The target is a ribbon-helix-helix CopG domain-containing protein from Rhodobacterales.

Target sequence: MSDYVPTSVSIPRDLADELAEIAEKIDEPLAVIYRQIVRVGIARGWDAKRLGLDNSRESGERRIVRVALSEGMKGEADALAEDHAFGRWFKEVAKQVVALHHWGDRGVWSLLQ

Starting binder: DEEIFRLEIEAYRVQKIMARLEQILARLKREGSPRARIRYRALYRIHKRLQAILDRINERIRELLGGGGDGDDYEFSPAFRAWAALQ

In silico complex, binder last:
Amino acid sequence: MSDYVPTSVSIPRDLADELAEIAEKIDEPLAVIYRQIVRVGIARGWDAKRLGLDNSRESGERRIVRVALSEGMKGEADALAEDHAFGRWFKEVAKQVVALHHWGDRGVWSLLQ
Amino acid sequence: DEEIFRLEIEAYRVQKIMARLEQILARLKREGSPRARIRYRALYRIHKRLQAILDRINERIRELLGGGGDGDDYEFSPAFRAWAALQ
Repeated sequence: MSDYVPTSVSIPRDLADELAEIAEKIDEPLAVIYRQIVRVGIARGWDAKRLGLDNSRESGERRIVRVALSEGMKGEADALAEDHAFGRWFKEVAKQVVALHHWGDRGVWSLLQ
Repeated sequence: DEEIFRLEIEAYRVQKIMARLEQILARLKREGSPRARIRYRALYRIHKRLQAILDRINERIRELLGGGGDGDDYEFSPAFRAWAALQ
């Protein structure tokens, strides 16, 4: 079994609910969807500048979720987040993946096979 | 603080079981035979129950931390970090 580092993030509730809905519709476990989001962000090179990351605070209800990542994946994601928190990077990547999914880009899930 | 630490440990243990199931689920999906699809459905149901347990643990942690307003970061308790490093 490949080891993973414990990683948790706090994301908006509506984003978490939408990801759960997508997972149901594409017949993949939600935990796998979280990991795939990180894979897409890494594979597409979505760094802090491309995502427009800042330190602004978002209001609203949030949900804590666990994202199972290898040490290598976490390190690559942290490098793309630069001086921002992993959770900030993950949330914005997730929003982009959701948008691409809704626009019909099925390639965002292609690494799940 | 002590309750959060215990919850973080329980969440970690649940997540490890889920990760093992995820590997099996991925293999069954790649196989895709009628028998593999039946087994996928059964194990997926178990994984969903574990996900619900994990979600309840995380919700309890959120309640103990006083709710949203802390931004996008989640910081594990120092006790959990020390414990996890020994695992």

Every structure and outcome here comes from computational prediction, and none has been measured.

## Design 1: Y40A

Replacing the binder's Y40 with alanine is predicted to weaken binding. The tyrosine hydrogen-bonds to the backbone of target D27, which alanine cannot reach. Binder K29 and R41 also lose polar contacts with D27, suggesting that Y40 helps organize this patch. The starting binder remains the parent sequence, which changes only when a design beats it.

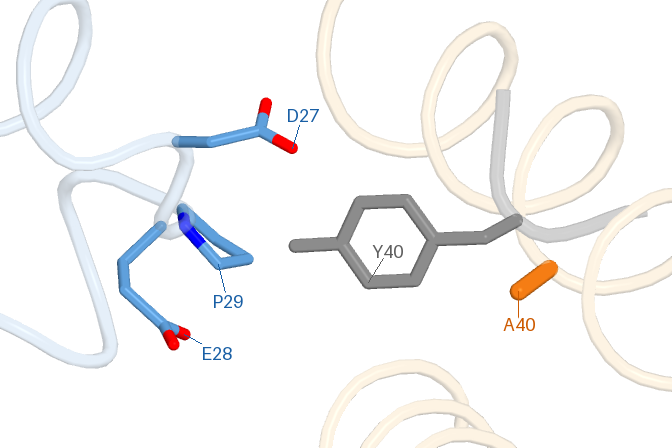
Y40A beside target D27, E28 and P29, with the old side chain in gray, the new one in orange and target residues in blue. In every panel, a dashed line is a polar contact in that particular model; the text goes by what most predictions agree on, which may be fewer bonds.

## Design 2: Y74W

Y74W comes out behind in the prediction. In the binder's loop, tyrosine rests against target strand residues S8, V9 and I64. Tryptophan keeps S8 and I64 but loses V9, perhaps because its larger ring fits less comfortably.

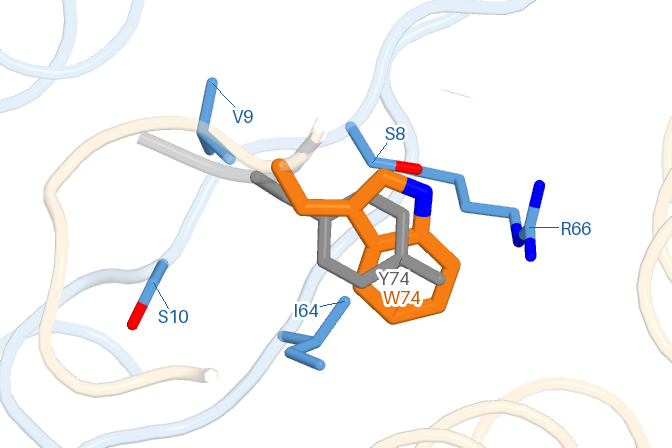
Y74W with target S8, V9, S10, I64 and R66.

## Design 3: R30H

The prediction is essentially unchanged by R30H, so the parent sequence stays. This arginine in binder helix 1 only grazes target Q113, and histidine makes no lasting contact. There seems to be little here to lose.

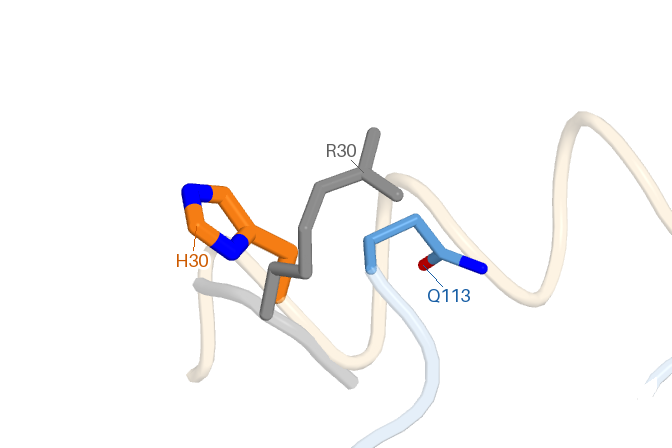
R30H near target Q113.

## Design 4: E8M and Y44F

Together, E8M and Y44F are predicted to destabilize the complex severely. In the parent sequence, binder E8 makes a backbone hydrogen bond to target R66, and binder Y44 lies against target E28 and P29. The replacements remove a charge and a hydroxyl, but the new complex is too uncertain to show which matters.

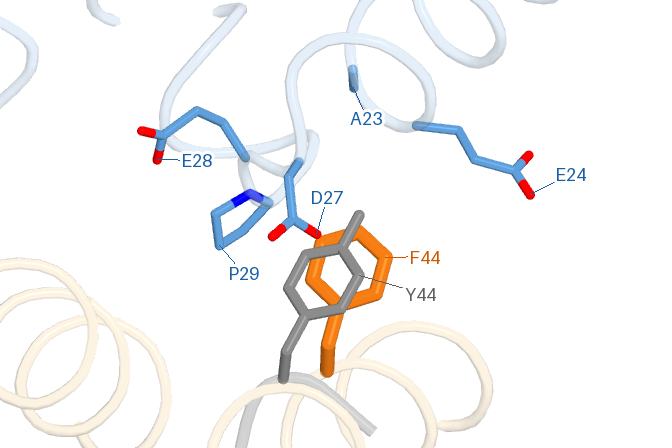
Y44F with target A23, E24, D27, E28 and P29.

## Design 5: K29M and N58D

The design with K29M and N58D falls far behind in the prediction. Uncharged methionine gives up the lysine's salt bridge to target E28 and hydrogen bond to the target D27 backbone. In binder helix 2, D58 gains a salt bridge to target R66 but loses the asparagine's hydrogen bond to the target I64 backbone. Either loss could outweigh the gain.

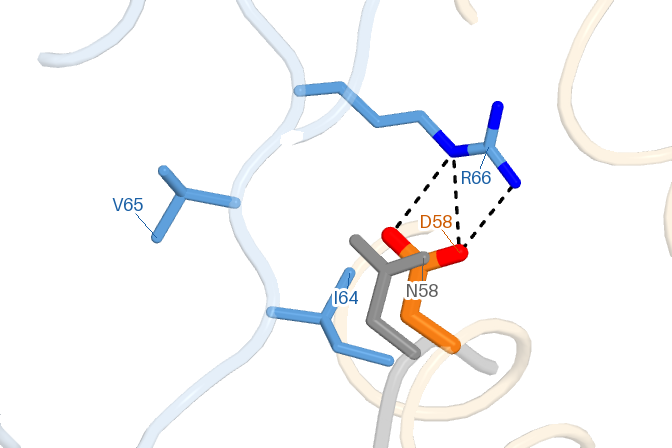
N58D beside target I64, V65 and R66.

## Design 6: Y40N and D72Y

Predicted binding weakens with Y40N and D72Y. Like alanine, the shorter asparagine fails to hold target D27. In the binder's loop, tyrosine loses D72's salt bridges to target R62, R88 and K91. Since removing Y40 alone is already costly, D72Y is not necessarily to blame.

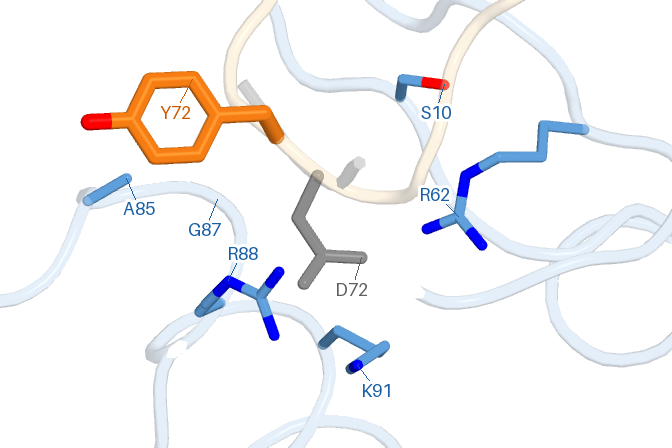
D72Y among target S10, R62, A85, G87, R88 and K91.

## Design 7: L54Q

L54Q is predicted to stabilize the complex and becomes the parent sequence. Both side chains lie against target R66 from binder helix 2, but a polar amide may suit that charged neighbor better than leucine does. Elsewhere, the backbone of binder G71 gains a hydrogen bond to target S10, while binder N58 loses its bond to target I64, so the contacts give no simple explanation.

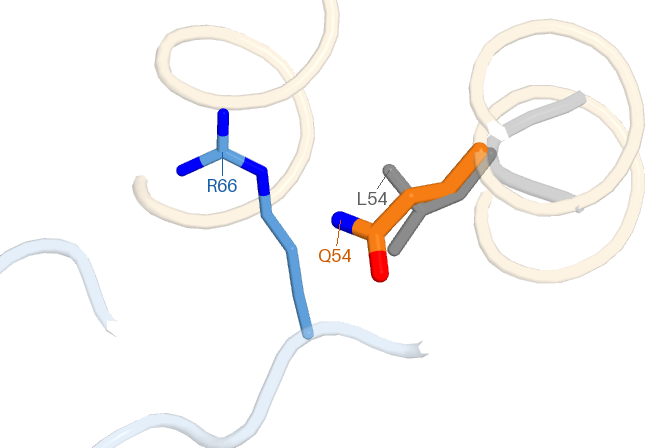
L54Q next to target R66.

## Design 8: E8D and A19L

With E8D and A19L, the design comes out ahead in the prediction. In binder helix 1, D8 forms a salt bridge with target R66 in place of a backbone hydrogen bond. Leucine keeps alanine's contact with target Y4 and extends to A68, plausibly burying more nonpolar surface. Binder N58 also hydrogen-bonds to target I64 and R66. Neither replacement can be credited alone, and both join the parent sequence.

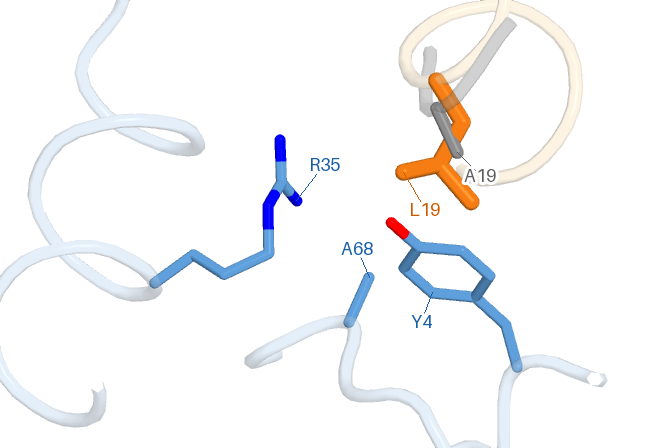
A19L with target Y4, R35 and A68.

## Design 9: A11M

A11M is predicted to weaken binding sharply. Methionine still touches target R66, as alanine does, but binder Y12 loses target P6 and binder I61 loses target I64. A long side chain here may wedge the surrounding surfaces apart.

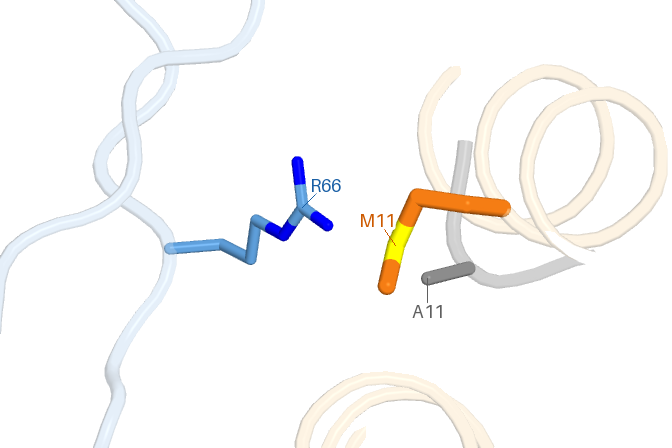
A11M against target R66.

## Design 10: Q15F and M18F

Pairing Q15F with M18F puts the design far behind in the prediction. Binder F15 spreads beyond glutamine's partner, target A68, onto Y4, V5 and P6. Binder F18 loses methionine's faint contact with target A31, and binder L19 slips off target A68. The added rings may crowd this face of helix 1.

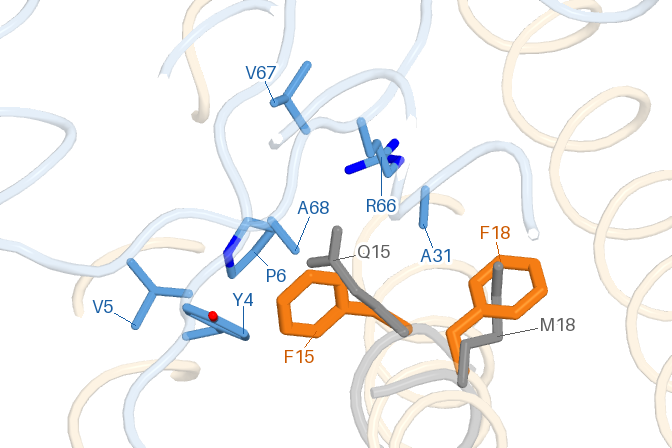
Q15F and M18F with target Y4, V5, P6, A31, R66, V67 and A68.

## Design 11: Q15R and D73G

Q15R with D73G is predicted to destabilize the complex. Arginine reaches target Y4 as well as A68, but brings positive charge close to target R35. Binder position 73 makes only glancing contacts either way, though its neighbors loosen, with binder Y74 leaving target S8. Repulsion or a floppier loop could be responsible.

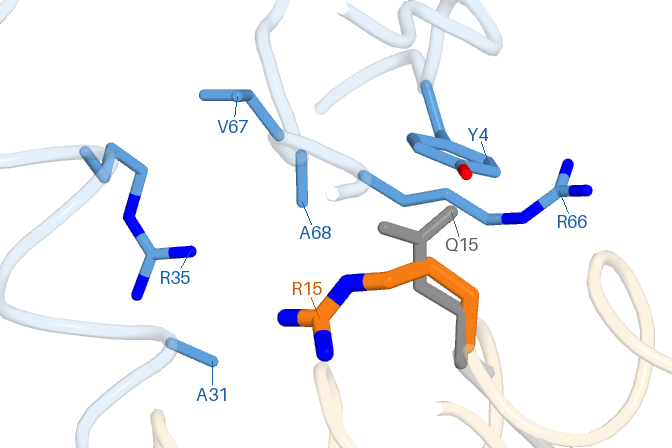
Q15R with target Y4, A31, R35, R66, V67 and A68.

## Design 12: E22P and R41K

A large drop in predicted binding follows E22P and R41K. Proline still touches target V32, but loses glutamate's salt bridge to target R35 and may distort binder helix 1. In helix 2, lysine keeps arginine's charge yet fails to keep its salt bridge to target D27.

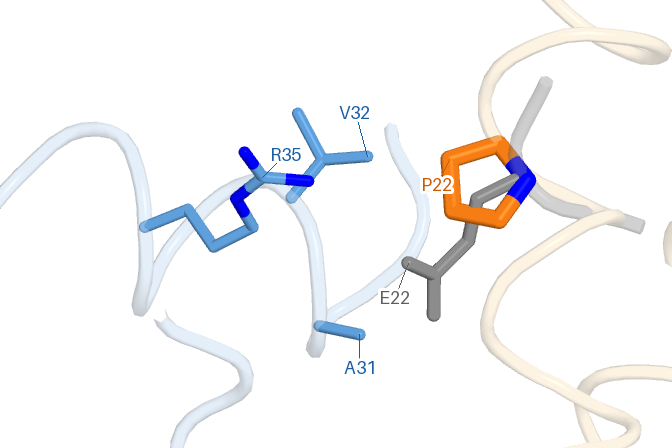
E22P beside target A31, V32 and R35.

## Design 13: A11E and M18R

The combination of A11E and M18R lands far behind in the prediction. Binder E11 adds a salt bridge to target R66, while binder R18, like methionine, only brushes target A31. However, binder Q54 loses target R66, and binder N58 loses its hydrogen bond to target I64. Alongside A11M, this hints that position 11 has little room, though M18R may contribute.

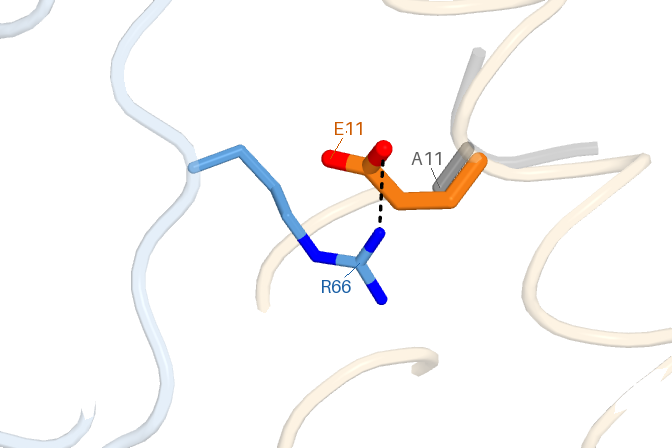
A11E against target R66.

## Design 14: E22Q and A26I

E22Q and A26I together are predicted to weaken binding. Glutamine preserves contact with target V32, but without a charge it cannot form the salt bridge to target R35. Isoleucine meets target Q113 just as alanine does. The missing charge is a plausible cause, though it is not tested alone.

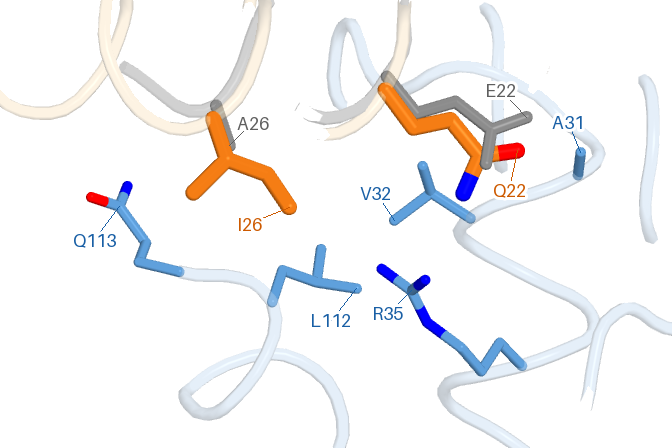
E22Q and A26I with target A31, V32, R35, L112 and Q113.

## Design 15: L19F and E22D

This design, carrying L19F and E22D, comes out behind in the prediction. Phenylalanine keeps target A68 but trades Y4 for R35. Aspartate retains both the contact with target V32 and the salt bridge to R35. Keeping that charge is evidently not enough, perhaps because the ring is too bulky or the acid too short.

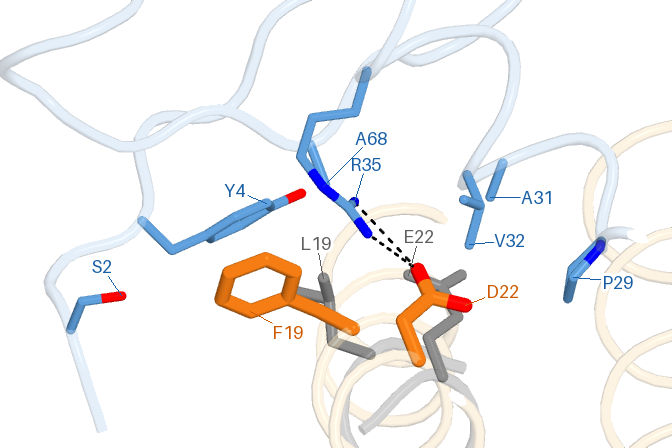
L19F and E22D with target S2, Y4, P29, A31, V32, R35 and A68.

## Design 16: Y74P

Y74P leaves predicted binding about level and is not carried forward. Proline covers target S8 and I64, as tyrosine does, and adds V9. The binder's loop adjusts, with D73 gaining a hydrogen bond to target G87 and D72 losing one to target S10. An aromatic ring appears unnecessary here.

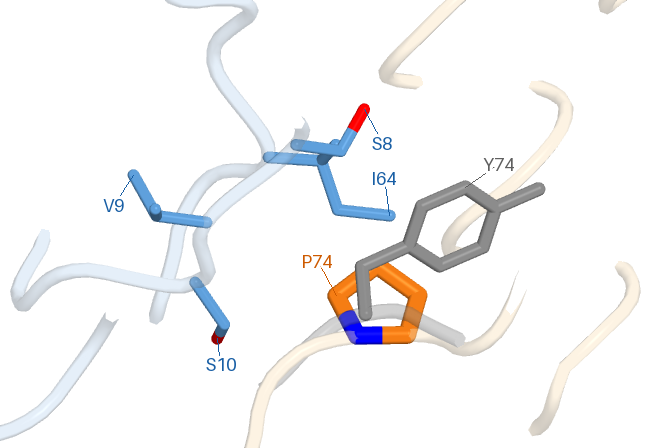
Y74P against target S8, V9, S10 and I64.

## Design 17: E22W and F80M

E22W and F80M are predicted to destabilize the complex greatly. Tryptophan touches target V32 and Q113 but sacrifices the salt bridge to R35. In binder helix 3, methionine loses phenylalanine's contact with target P6, possibly because a flexible chain cannot substitute for a flat ring against proline.

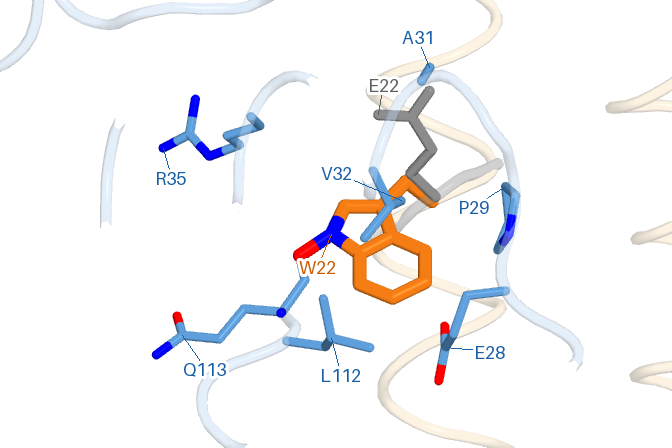
E22W with target E28, P29, A31, V32, R35, L112 and Q113.

## Design 18: D8Q and R62F

With D8Q and R62F, the design trails in the prediction. Glutamine loses the aspartate's salt bridge to target R66. Binder F62 settles against target S8 and I64, where arginine made little contact. The binder also shifts on the target, pulling its A11, Y12 and L19 away from target R66, P6 and A68, respectively, which may offset the ring's gains.

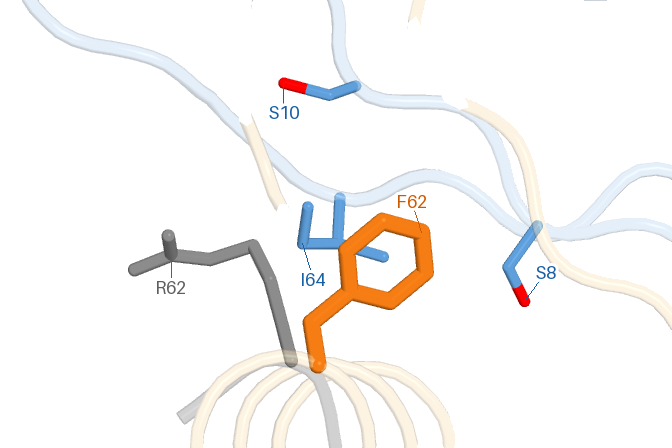
R62F near target S8, S10 and I64, with the old binder overlaid on the new pose.

## Design 19: D72V and Y74H

D72V and Y74H make little difference to the prediction, and the parent sequence stands. Valine gives up the salt bridges to target R62, R88 and K91, and histidine only skims target S8, I64 and R66. These loop contacts seem to matter less than their appearance suggests.

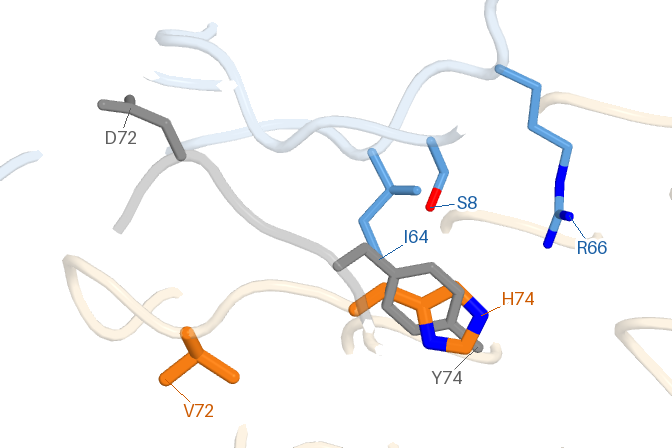
D72V and Y74H near target S8, I64 and R66, with the old binder overlaid on the new pose.

## What the predictions favor

Design 8 is the best overall, carrying E8D, A19L and L54Q, and its interface is predicted with confidence.

Final binder: DEEIFRLDIEAYRVQKIMLRLEQILARLKREGSPRARIRYRALYRIHKRLQAIQDRINERIRELLGGGGDGDDYEFSPAFRAWAALQ

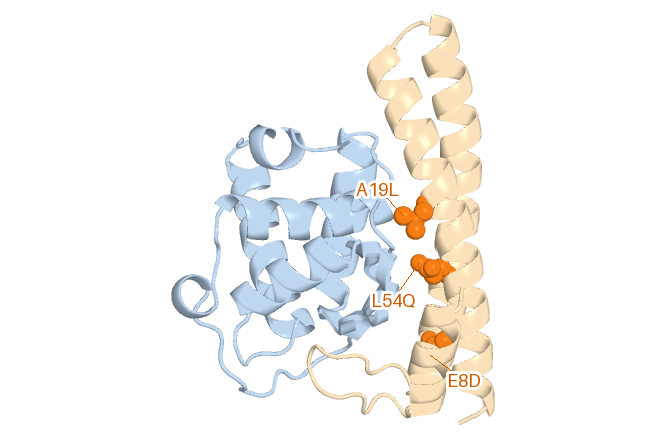
The final complex, with the target in pale blue, the binder in pale orange and side chains that differ from the start as orange spheres.

Around target R66, the predictions favor a close, polar fit from the binder: aspartate at 8, a small alanine at 11, glutamine at 54 and asparagine at 58. Beside target Y4 and A68, they favor moderate size, with binder Q15 and L19.

At target D27 and E28, the preferred binder keeps Y40 for its backbone hydrogen bond and K29 and R41 for their positive charges. Binder E22 pairs with target R35, and the rings of binder Y44 and F80 cover target P29 and P6, respectively. Apart from A11, Y40 and Q54, these preferences rest on paired replacements and are less certain.

Binder position 30 and loop positions 72 and 74 look more forgiving, although tryptophan at 74 is disfavored. The predictions argue against shortening Y40, enlarging A11, adding bulky rings along helix 1, or gaining a new salt bridge at the expense of established contacts.